Side-chain substitutions in a minibinder against a Paramacrobiotus protein

The target was acidic leucine-rich nuclear phosphoprotein 32 family member A-like isoform X1, from Paramacrobiotus metropolitanus.

Target sequence: MCSIQQAFSCVLFCYKNNHIFSESEMSAVSRSVMEAAFRNLFGKLSASTPEMVFDGKRVPPAVLPLFVKFQGLEKLSLIDCDLWSLEGLPRLPCLRILMLGDNHIDDLSILPQSCPNLEKLSIVGNKIGLRDELEPLTLLPKLRALDVEGNELCEIRGHDRWLADKFPNVTRFLITAYDVDSEDEESDEDISWFLSGEAMGDSDEDGYNGDDDDSHTDARVPEVITLD

Starting binder sequence: KTVREYIDEALASDDDDEIERVFKELDPNGLAAISKEQFVDAIQELRKHAREIGEDDVEGNRRYRTFKNLVLMFMEQARAANEAAAQ

Predicted starting complex, target first:
């Protein structure tokens, strides 16, 4: 309790005196304050919350185990959260949709244990470089949509055919965020009561670069759950 | 109006009373994890820093955004808690 206010005072002091402390010391203090802030927030949120979006917010590693409170969580978006690992992600039995775009993740081995009912996974723009690194996803019995665009493994010759052969029951997304506009639209719109990525307007470098436009008549669409 | 819009209003003003007004708007029931005085101090420092950094100061701008985002996180938590309490 009082440690949160004291920790914030320390970060503010470090911020005021940016020339006095090393970046590693400032980073460590900031991480501790962020961990405490997430603990406080999670203590106030309903355990039955079905959807959470933390896009564009730095999520320290110690926060991942805290999601265990949310046993009814169905959708979790952690796009651009400076994640390097999913270690500590707890068992989330109701989780169906997991958006992990624009992080630094290279190990998916925890997902079958943590998210046994996962149906849709986006790992766009991560650090998956080897085909073996997708092997854990074959253990997800309900997985039916997977977006791996923007990972180094996509540069391996024959990637599209290999992916289709490896995951024959999984629809590939050629265009990820746009194909789920109605769901993303709900999750993006009016998320003001929770941590938004209002950097949303800017942070979704993955989402809009192609053909998106919110108002034009074509982007919509979910043409996309097609095999190819 | 979003928490970010409130924070941006406080950052754009020269008036310290505006900072306190923004805090009251976001935390009417006193559920914020940081105090009003800490929020005022943080906004004042962000205002000062924004005037000191240039566009090409990569590290300065990174530090500004990092601290601003921390302040946003606390105030979004405060707003969420206050909205839950209003139920």
């Amino acid at each position: 309790m009082c440690s949160i206010q004291q920790a914030f005072s320390c970060v503010l002091f470090c911020y005021k005196n940016n020339h006095i402390f090393s970046e590693s010391e400032m980073s460590a203090v900031s991480r501790s304050v962020m961990e405490a802030a997430f603990r406080n927030l999670f203590g106030k949120l309903s355990a039955s919350t079905p959807e959470m979006v933390f896009d564009g917010k730095r999520v320290p590693p110690a926060v991942l185990p805290l999601f265990v409170k949310f046993q009814g969580l169905e959708k979790l978006s952690l796009i651009d959260c400076d994640l390097w690992s999913l270690e500590g992600l707890p068992r989330l039995p109701c989780l169906r949709i997991l958006m992990l775009g624009d992080n630094h993740i290279d190990d998916l081995s925890i997902l079958p244990q943590s998210c046994p009912n996962l149906e849709k996974l986006s790992i766009v723009g991560n650090k998956i470089g080897l085909r073996d690194e997708l092997e854990p996803l074959t253990l997800l019995p309900k997985l039916r949509a997977l977006d791996v665009e923007g990972n180094e493994l996509c540069e391996i010759r024959g990637h599209d055919r290999w992916l289709a052969d490896k995951f024959p029951n999984v629809t590939r997304f050629l265009i990820t965020a746009y194909d789920v506009d109605s769901e993303d639209e709900e999750s993006d719109e009016d998320i003001s009561w929770f941590l938004s990525g209002e950097a949303m307007g800017d942070s979704d470098e993955d989402g809009y670069n192609g053909d998106d436009d919110d108002s034009h008549t074509d982007a919509r669409v979910p043409e996309v759950i097609t095999l190819d | 109006k979003t928490v970010r819009e409130y924070i941006d209003e406080a950052l754009a003003s020269d008036d310290d009373d505006e900072i306190e007004r923004v805090f009251k708007e976001l935390d009417p029931n006193g559920l914020a994890a940081i105090s009003k005085e800490q929020f005022v101090d943080a906004i004042q420092e962000l205002r000062k820093h924004a005037r000191e950094i240039g566009e090409d100061d990569v590290e300065g701008n990174r530090r500004y955004r990092t601290f601003k985002n921390l302040v946003l996180m606390f105030m979004e938590q405060a707003r969420a808690a206050n909205e839950a309490a209003a139920q």

All structures and outcomes described here are predictions from a structural model, plausible but untested by experiment.

The first trial combined A33L and A81Q in the starting binder and was predicted to be neutral. In a binder loop, A33 had only grazed the target, whereas leucine rested against target I4. In binder helix 5, A81 had touched target K44, while glutamine hydrogen-bonded to target N40 and the backbone of A37. The binder also shifted, and its F67 and L70 left target F8, which may have offset the new contacts. Neither substitution was kept.

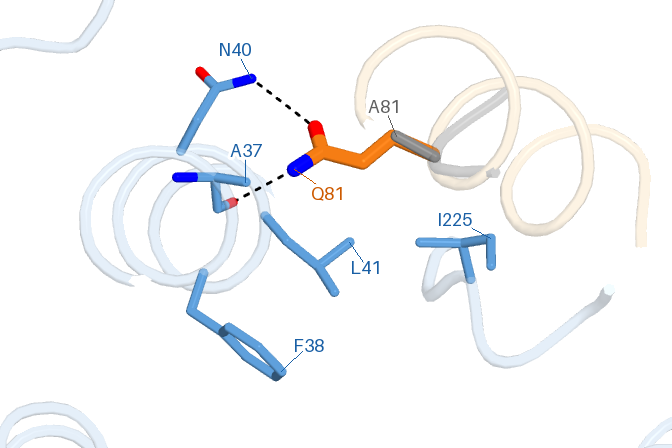
A81Q near target A37, N40 and L41, with the old binder laid onto the new pose, the old side chain gray, the new one orange and target residues blue. These views use one predicted model apiece and draw its polar contacts as dashes; only those that persist from model to model count as bonds in the text.

The second trial, Q77L, was predicted to boost binding. The glutamine in binder helix 5 had made only glancing contact with target N40, L41 and K44. Leucine packed against target A37, F38 and L41, a nonpolar patch that probably suited a hydrocarbon side chain better than an amide in need of hydrogen-bond partners. This became the best design so far.

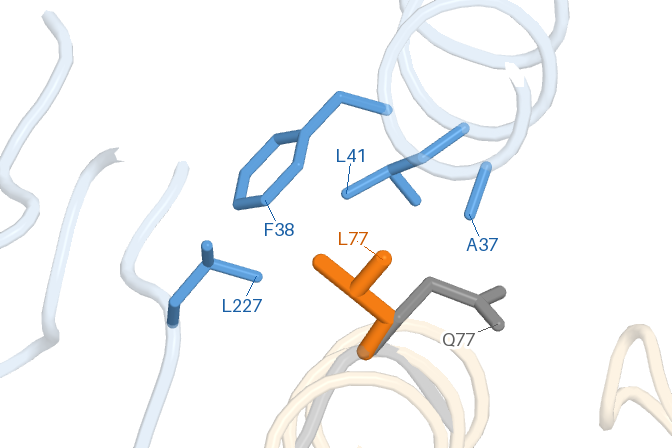
Q77L beside target A37, F38 and L41, with the old binder laid onto the new pose.

With E45Q in the third trial, computed binding went down. The glutamate in binder helix 3 had lain against target L12, Y15 and K16. Glutamine kept Y15 and K16 but lost L12, and in the shifted pose binder L77 parted from target F38. Since the side chains are similar in size, the loss of negative charge beside the target lysine was a plausible cause. E45 was retained.

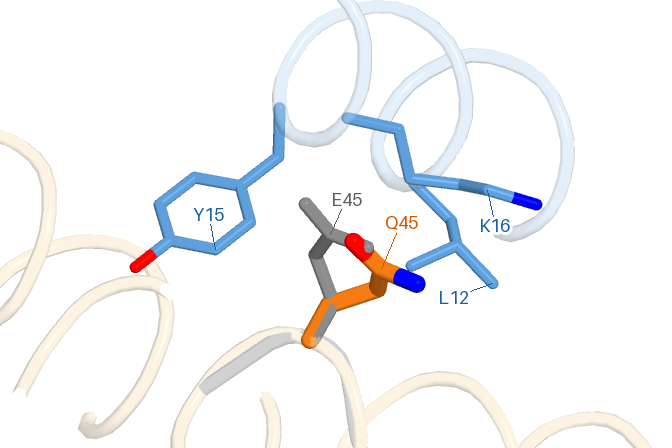
E45Q beside target L12, Y15 and K16, with the old binder laid onto the new pose.

The fourth trial introduced T66F and A84Y, both in helix 5, and was predicted to be beneficial. Binder T66 had scarcely reached the target, but phenylalanine settled against the hydrophobic target residues F21, M26 and V29. Binder A84 had lacked a steady partner, whereas tyrosine lay on target L45, V53 and F54 and hydrogen-bonded to the V53 backbone. The pose shifted as well, and the gain could not be assigned to either ring from this trial. Both substitutions were carried forward.

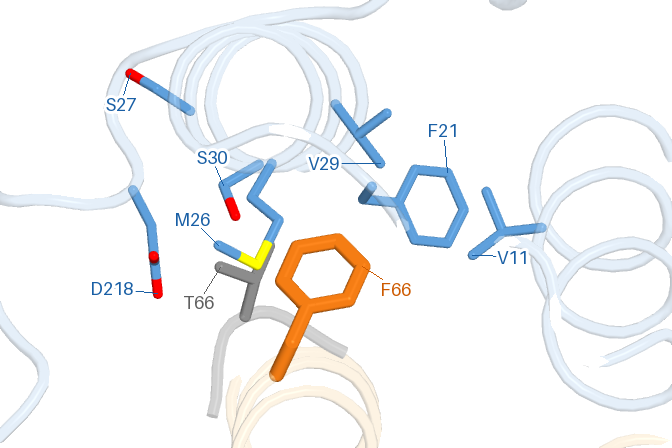
T66F among target F21, M26, V29 and S30.

In the fifth trial, F66N and Y84F together left computed binding about the same. Asparagine at binder position 66 kept target M26 but lost F21 and V29. Phenylalanine at position 84, lacking the hydroxyl, gave up the hydrogen bond to target V53 while adding M52 to its packing. A loss at one site may have been balanced at the other, although the pair could not establish this. The best design so far was unchanged.

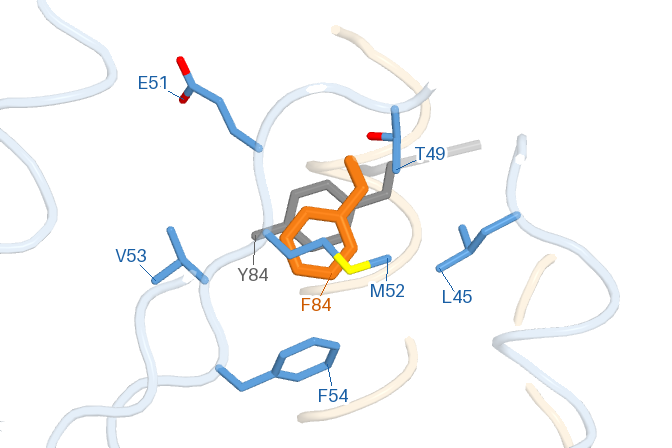
Y84F beside target L45, M52, V53 and F54.

The sixth trial paired H49W with F67L and was predicted to diminish binding greatly. In binder helix 3, H49 had both packed against target Y15 and hydrogen-bonded to it, but tryptophan kept only the packing. In helix 5, the smaller leucine at position 67 still touched target F8, L12 and Y15 and gained a backbone hydrogen bond with Y15, yet no longer reached V11. Binder L46 also lost contact with target Y15. Either substitution could have been responsible, and both were dropped.

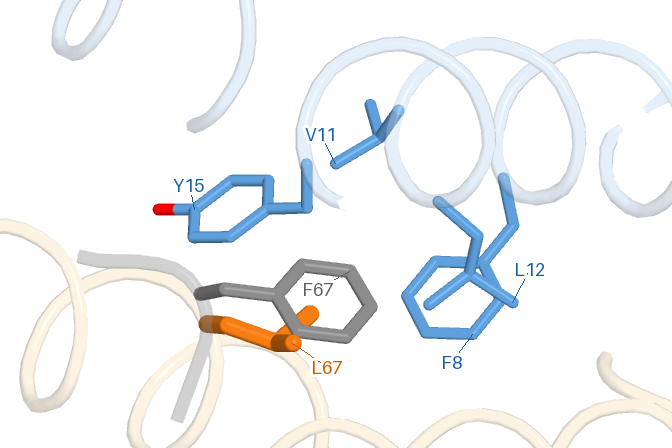
F67L among target F8, V11, L12 and Y15.

L46V and Y84W, in the seventh trial, were predicted to be neutral. Valine in binder helix 3 touched target Y15, as leucine had. Tryptophan at binder position 84 preserved the tyrosine's packing and its hydrogen bond to the target V53 backbone, and also reached M52. With the existing roles largely conserved, the larger ring brought no evident advantage, and the pair was not adopted.

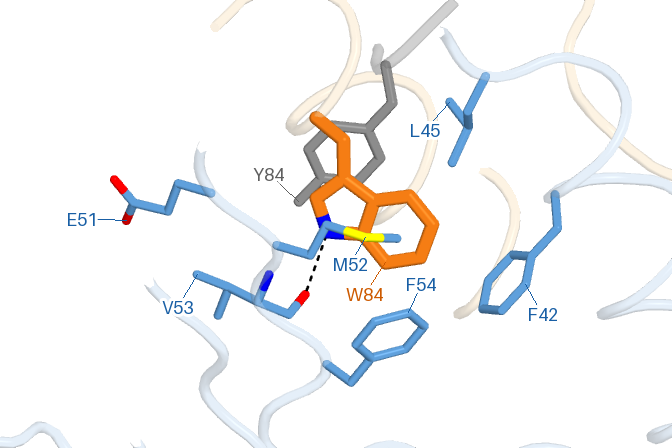
Y84W beside target L45, M52, V53 and F54.

The eighth trial made H49W alone, and computed binding fell sharply. The hydrogen bond from binder position 49 to target Y15 again disappeared, and binder E45 and L46 lost their packing on that tyrosine. The bulky indole apparently could not reproduce the histidine's geometry and disturbed its neighbors. H49W was therefore enough to cause a loss like that in the sixth trial, leaving the effect of F67L unknown. H49 stayed.

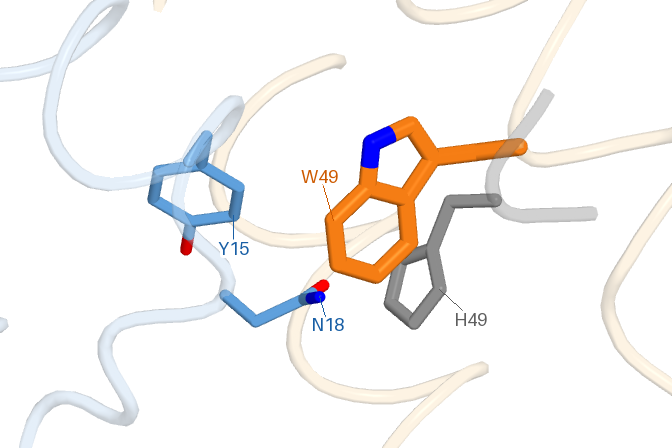
H49W near target Y15 and N18.

After F66V in the ninth trial, the design was less likely to bind, by the model. Phenylalanine had spanned target F21, M26 and V29, but the short valine reached only M26, and binder R63 lost its hydrogen bond to the target H19 backbone. Hydrophobic character alone seemed insufficient, and F66 was kept. Asparagine had shed the same packing without a net penalty, but its companion Y84F may have compensated.

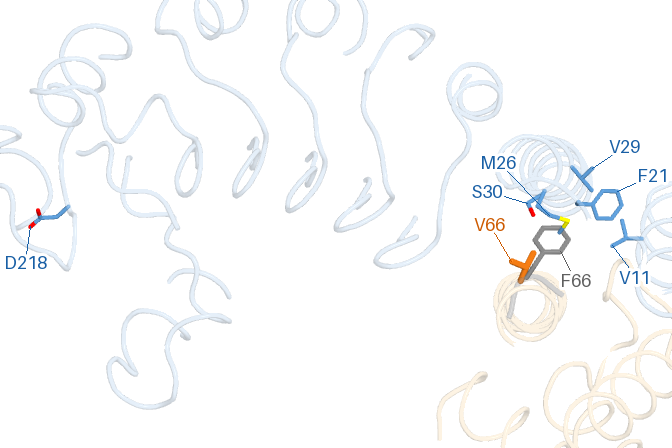
F66V among target F21, M26 and V29.

The tenth trial, R63V, made little difference to computed binding. The arginine in binder helix 5 had packed against target Y15 and N18, with hydrogen bonds to N18 and to the backbones of Y15 and H19. Valine replaced this network with packing against target Y15, H19, I20 and F21, while binder R62 gained contact with target E23. The exchange of polar for nonpolar contacts appeared roughly even, and it was not taken forward.

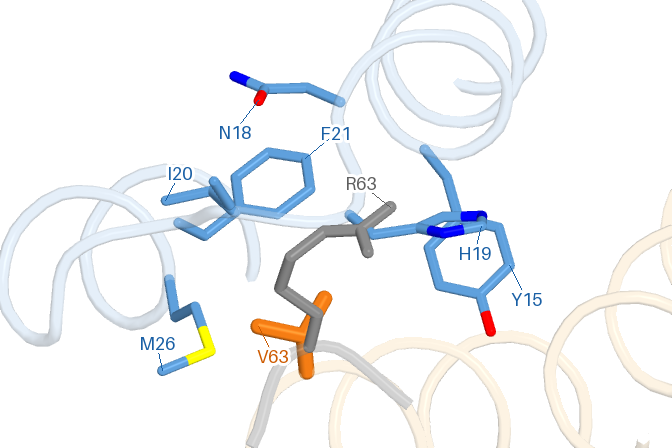
R63V beside target Y15, N18, H19, I20 and F21.

F66M, the eleventh trial, was predicted to be deleterious. Although longer than valine, methionine likewise held target M26 and lost F21 and V29, and the pose shifted. A flexible chain was probably a poor replacement for the broad, rigid face of a ring across this patch. The best design so far kept F66.

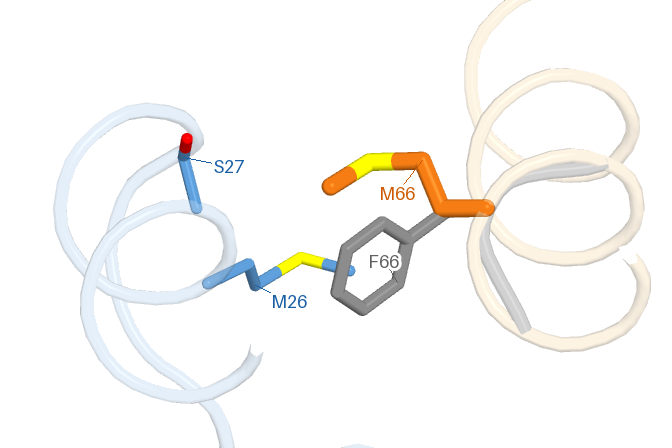
F66M near target M26 and S27, with the old binder laid onto the new pose.

The twelfth trial combined R4D with H49Y, and the result was far less likely to bind, by the model. Position 4, in binder helix 1, had no steady target contact before or after. Tyrosine at position 49 lay against target Y15 without the histidine's hydrogen bond. The resemblance to H49W made H49Y the likelier cause, though a longer-range effect of the charge reversal could not be excluded. Both were discarded.

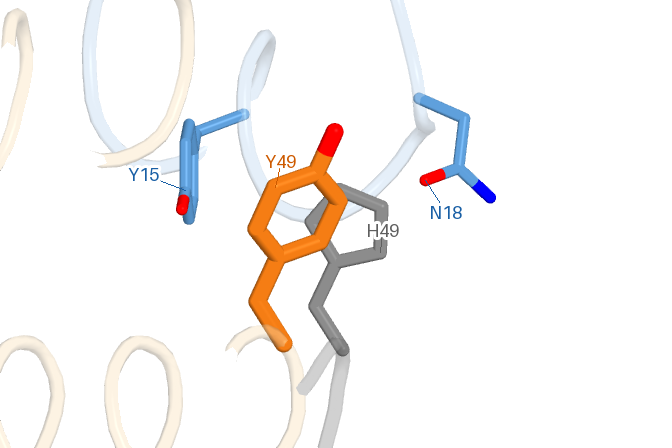
H49Y near target Y15 and N18.

In the thirteenth trial, A80I sent computed binding up. The alanine in binder helix 5 had merely brushed target K57, whereas isoleucine packed against target L41, F54 and K57. Binder L77 lost contact with target M34, and binder Y84 no longer packed against target V53, but filling this largely nonpolar space apparently outweighed those losses. I80 joined the best design so far.

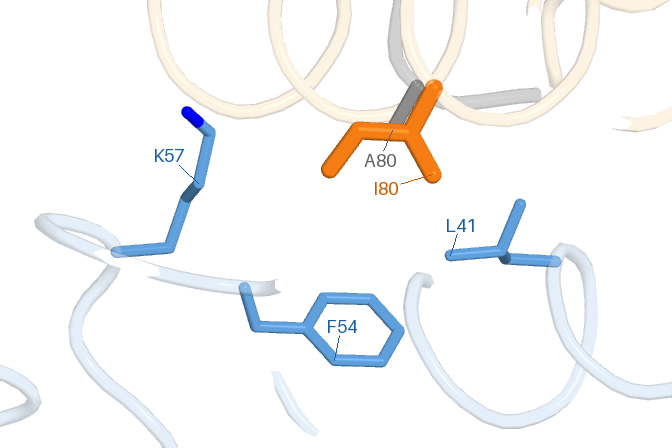
A80I among target L41, F54 and K57.

The fourteenth trial, Q38E, was predicted to diminish binding. The glutamine in binder helix 3 had packed against target Q5 and F8 and hydrogen-bonded to S9 and the Q5 backbone. Glutamate retained F8 and S9 but lost Q5 altogether. An amide can donate a hydrogen bond to a backbone carbonyl and a carboxylate cannot, which probably explained the difference. Q38 remained.

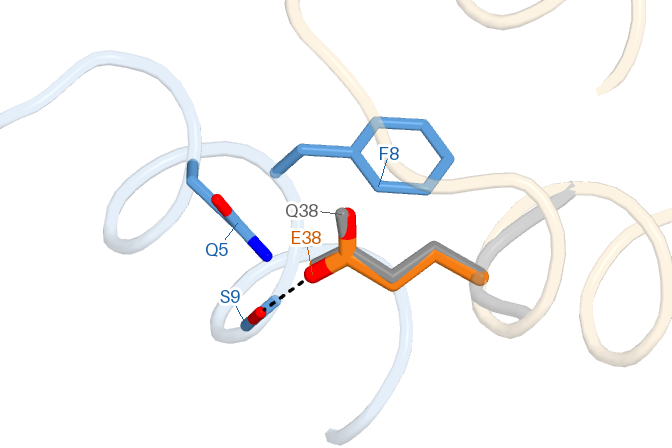
Q38E beside target Q5, F8 and S9, with the old binder laid onto the new pose.

L31R and E45R, made together in the fifteenth trial, were predicted to be deleterious. Arginine at binder loop position 31 kept the backbone hydrogen bond with target K44 but lost the leucine's packing against it. Arginine at position 45 touched target Y15 and K16, as glutamate had. Each substitution put a positive charge near a target lysine, so repulsion at either site could have contributed. Neither was kept.

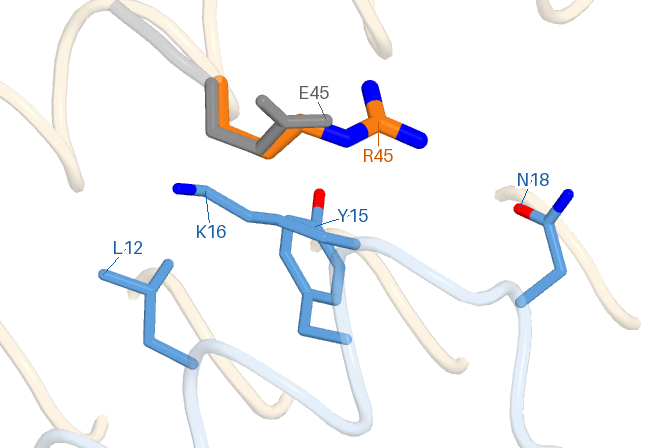
E45R near target L12, Y15 and K16.

The sixteenth trial brought R63S and Y84Q, and the pair was predicted to boost binding. Serine at binder position 63 exchanged the arginine's network for a hydrogen bond to the target F21 backbone, while still touching I20. Glutamine at position 84 kept target L45 but traded M52 and V53 for S46, bonding to its backbone. Binder E45 and K48 also gained contacts with target H19, perhaps because the small serine let that target loop approach. Neither substitution was tested alone, and both were carried forward.

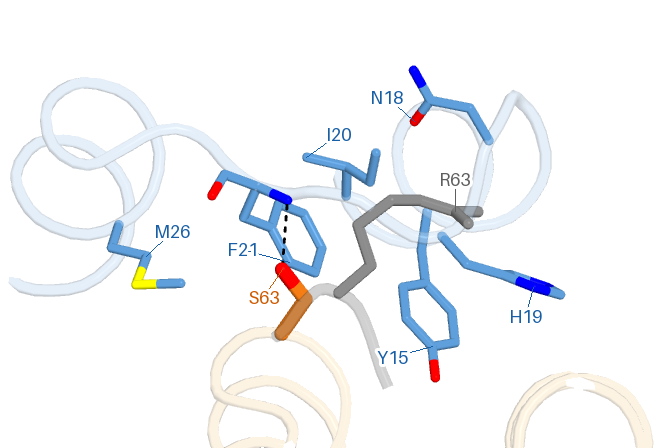
R63S beside target Y15, H19, I20 and F21.

With E45K and H49R in the seventeenth trial, computed binding dropped steeply. Lysine at binder position 45 stayed against target Y15 and K16 but lost the glutamate's packing and hydrogen bond with H19. Arginine at position 49 still touched target Y15, but lost the hydrogen bond to it and the contact with H19. Binder K48 and E52 also let go of target H19. The broken network and the added positive charge near target K16 were both plausible causes, and the pair was rejected.

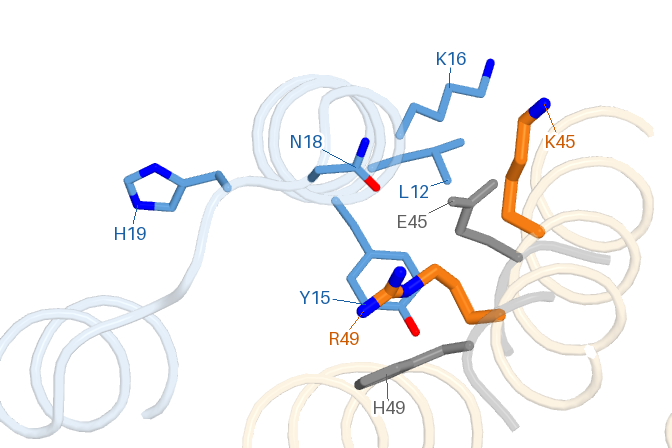
E45K and H49R near target Y15, K16 and H19.

The best design overall came from the sixteenth trial and differed from the start by R63S, T66F, Q77L, A80I and A84Q. By the model, it was far more likely to bind than the starting design, and its interface was predicted with confidence.

Final binder sequence: KTVREYIDEALASDDDDEIERVFKELDPNGLAAISKEQFVDAIQELRKHAREIGEDDVEGNRSYRFFKNLVLMFMELARIANEQAAQ

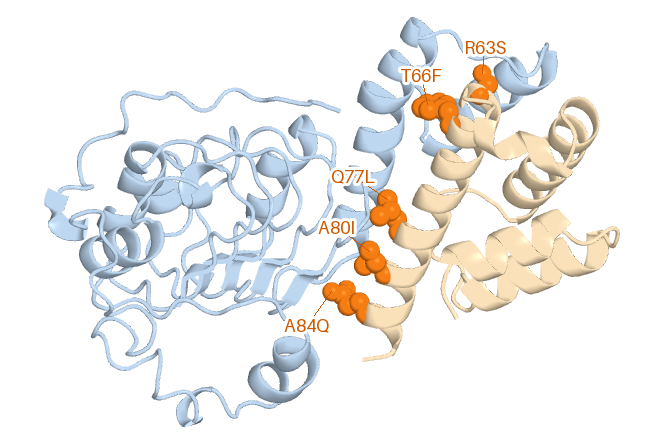
The whole final complex, with the target pale blue, the binder pale orange and the side chains that differ from the start shown as orange spheres.

The predictions favored a long hydrophobic face on binder helix 5. The original F67, L70 and F74 covered the region around target F8. This face was extended by phenylalanine at position 66 against target F21, M26 and V29, leucine at 77 against target A37, F38 and L41, and isoleucine at 80 against target L41, F54 and K57. Binder positions 63 and 84, at its ends, tolerated varied side chains, with the best result from serine and glutamine together, each bonding to the target backbone.

On binder helix 3, the predictions favored specific polar groups: an amide at position 38 for target Q5 and S9, a glutamate at 45 beside target K16 and H19, and a histidine at 49 hydrogen-bonded to target Y15. The changes to avoid, by the model, were larger side chains at binder position 49, removal or reversal of the negative charge at 45, a carboxylate at 38, and valine or methionine in place of the ring at 66.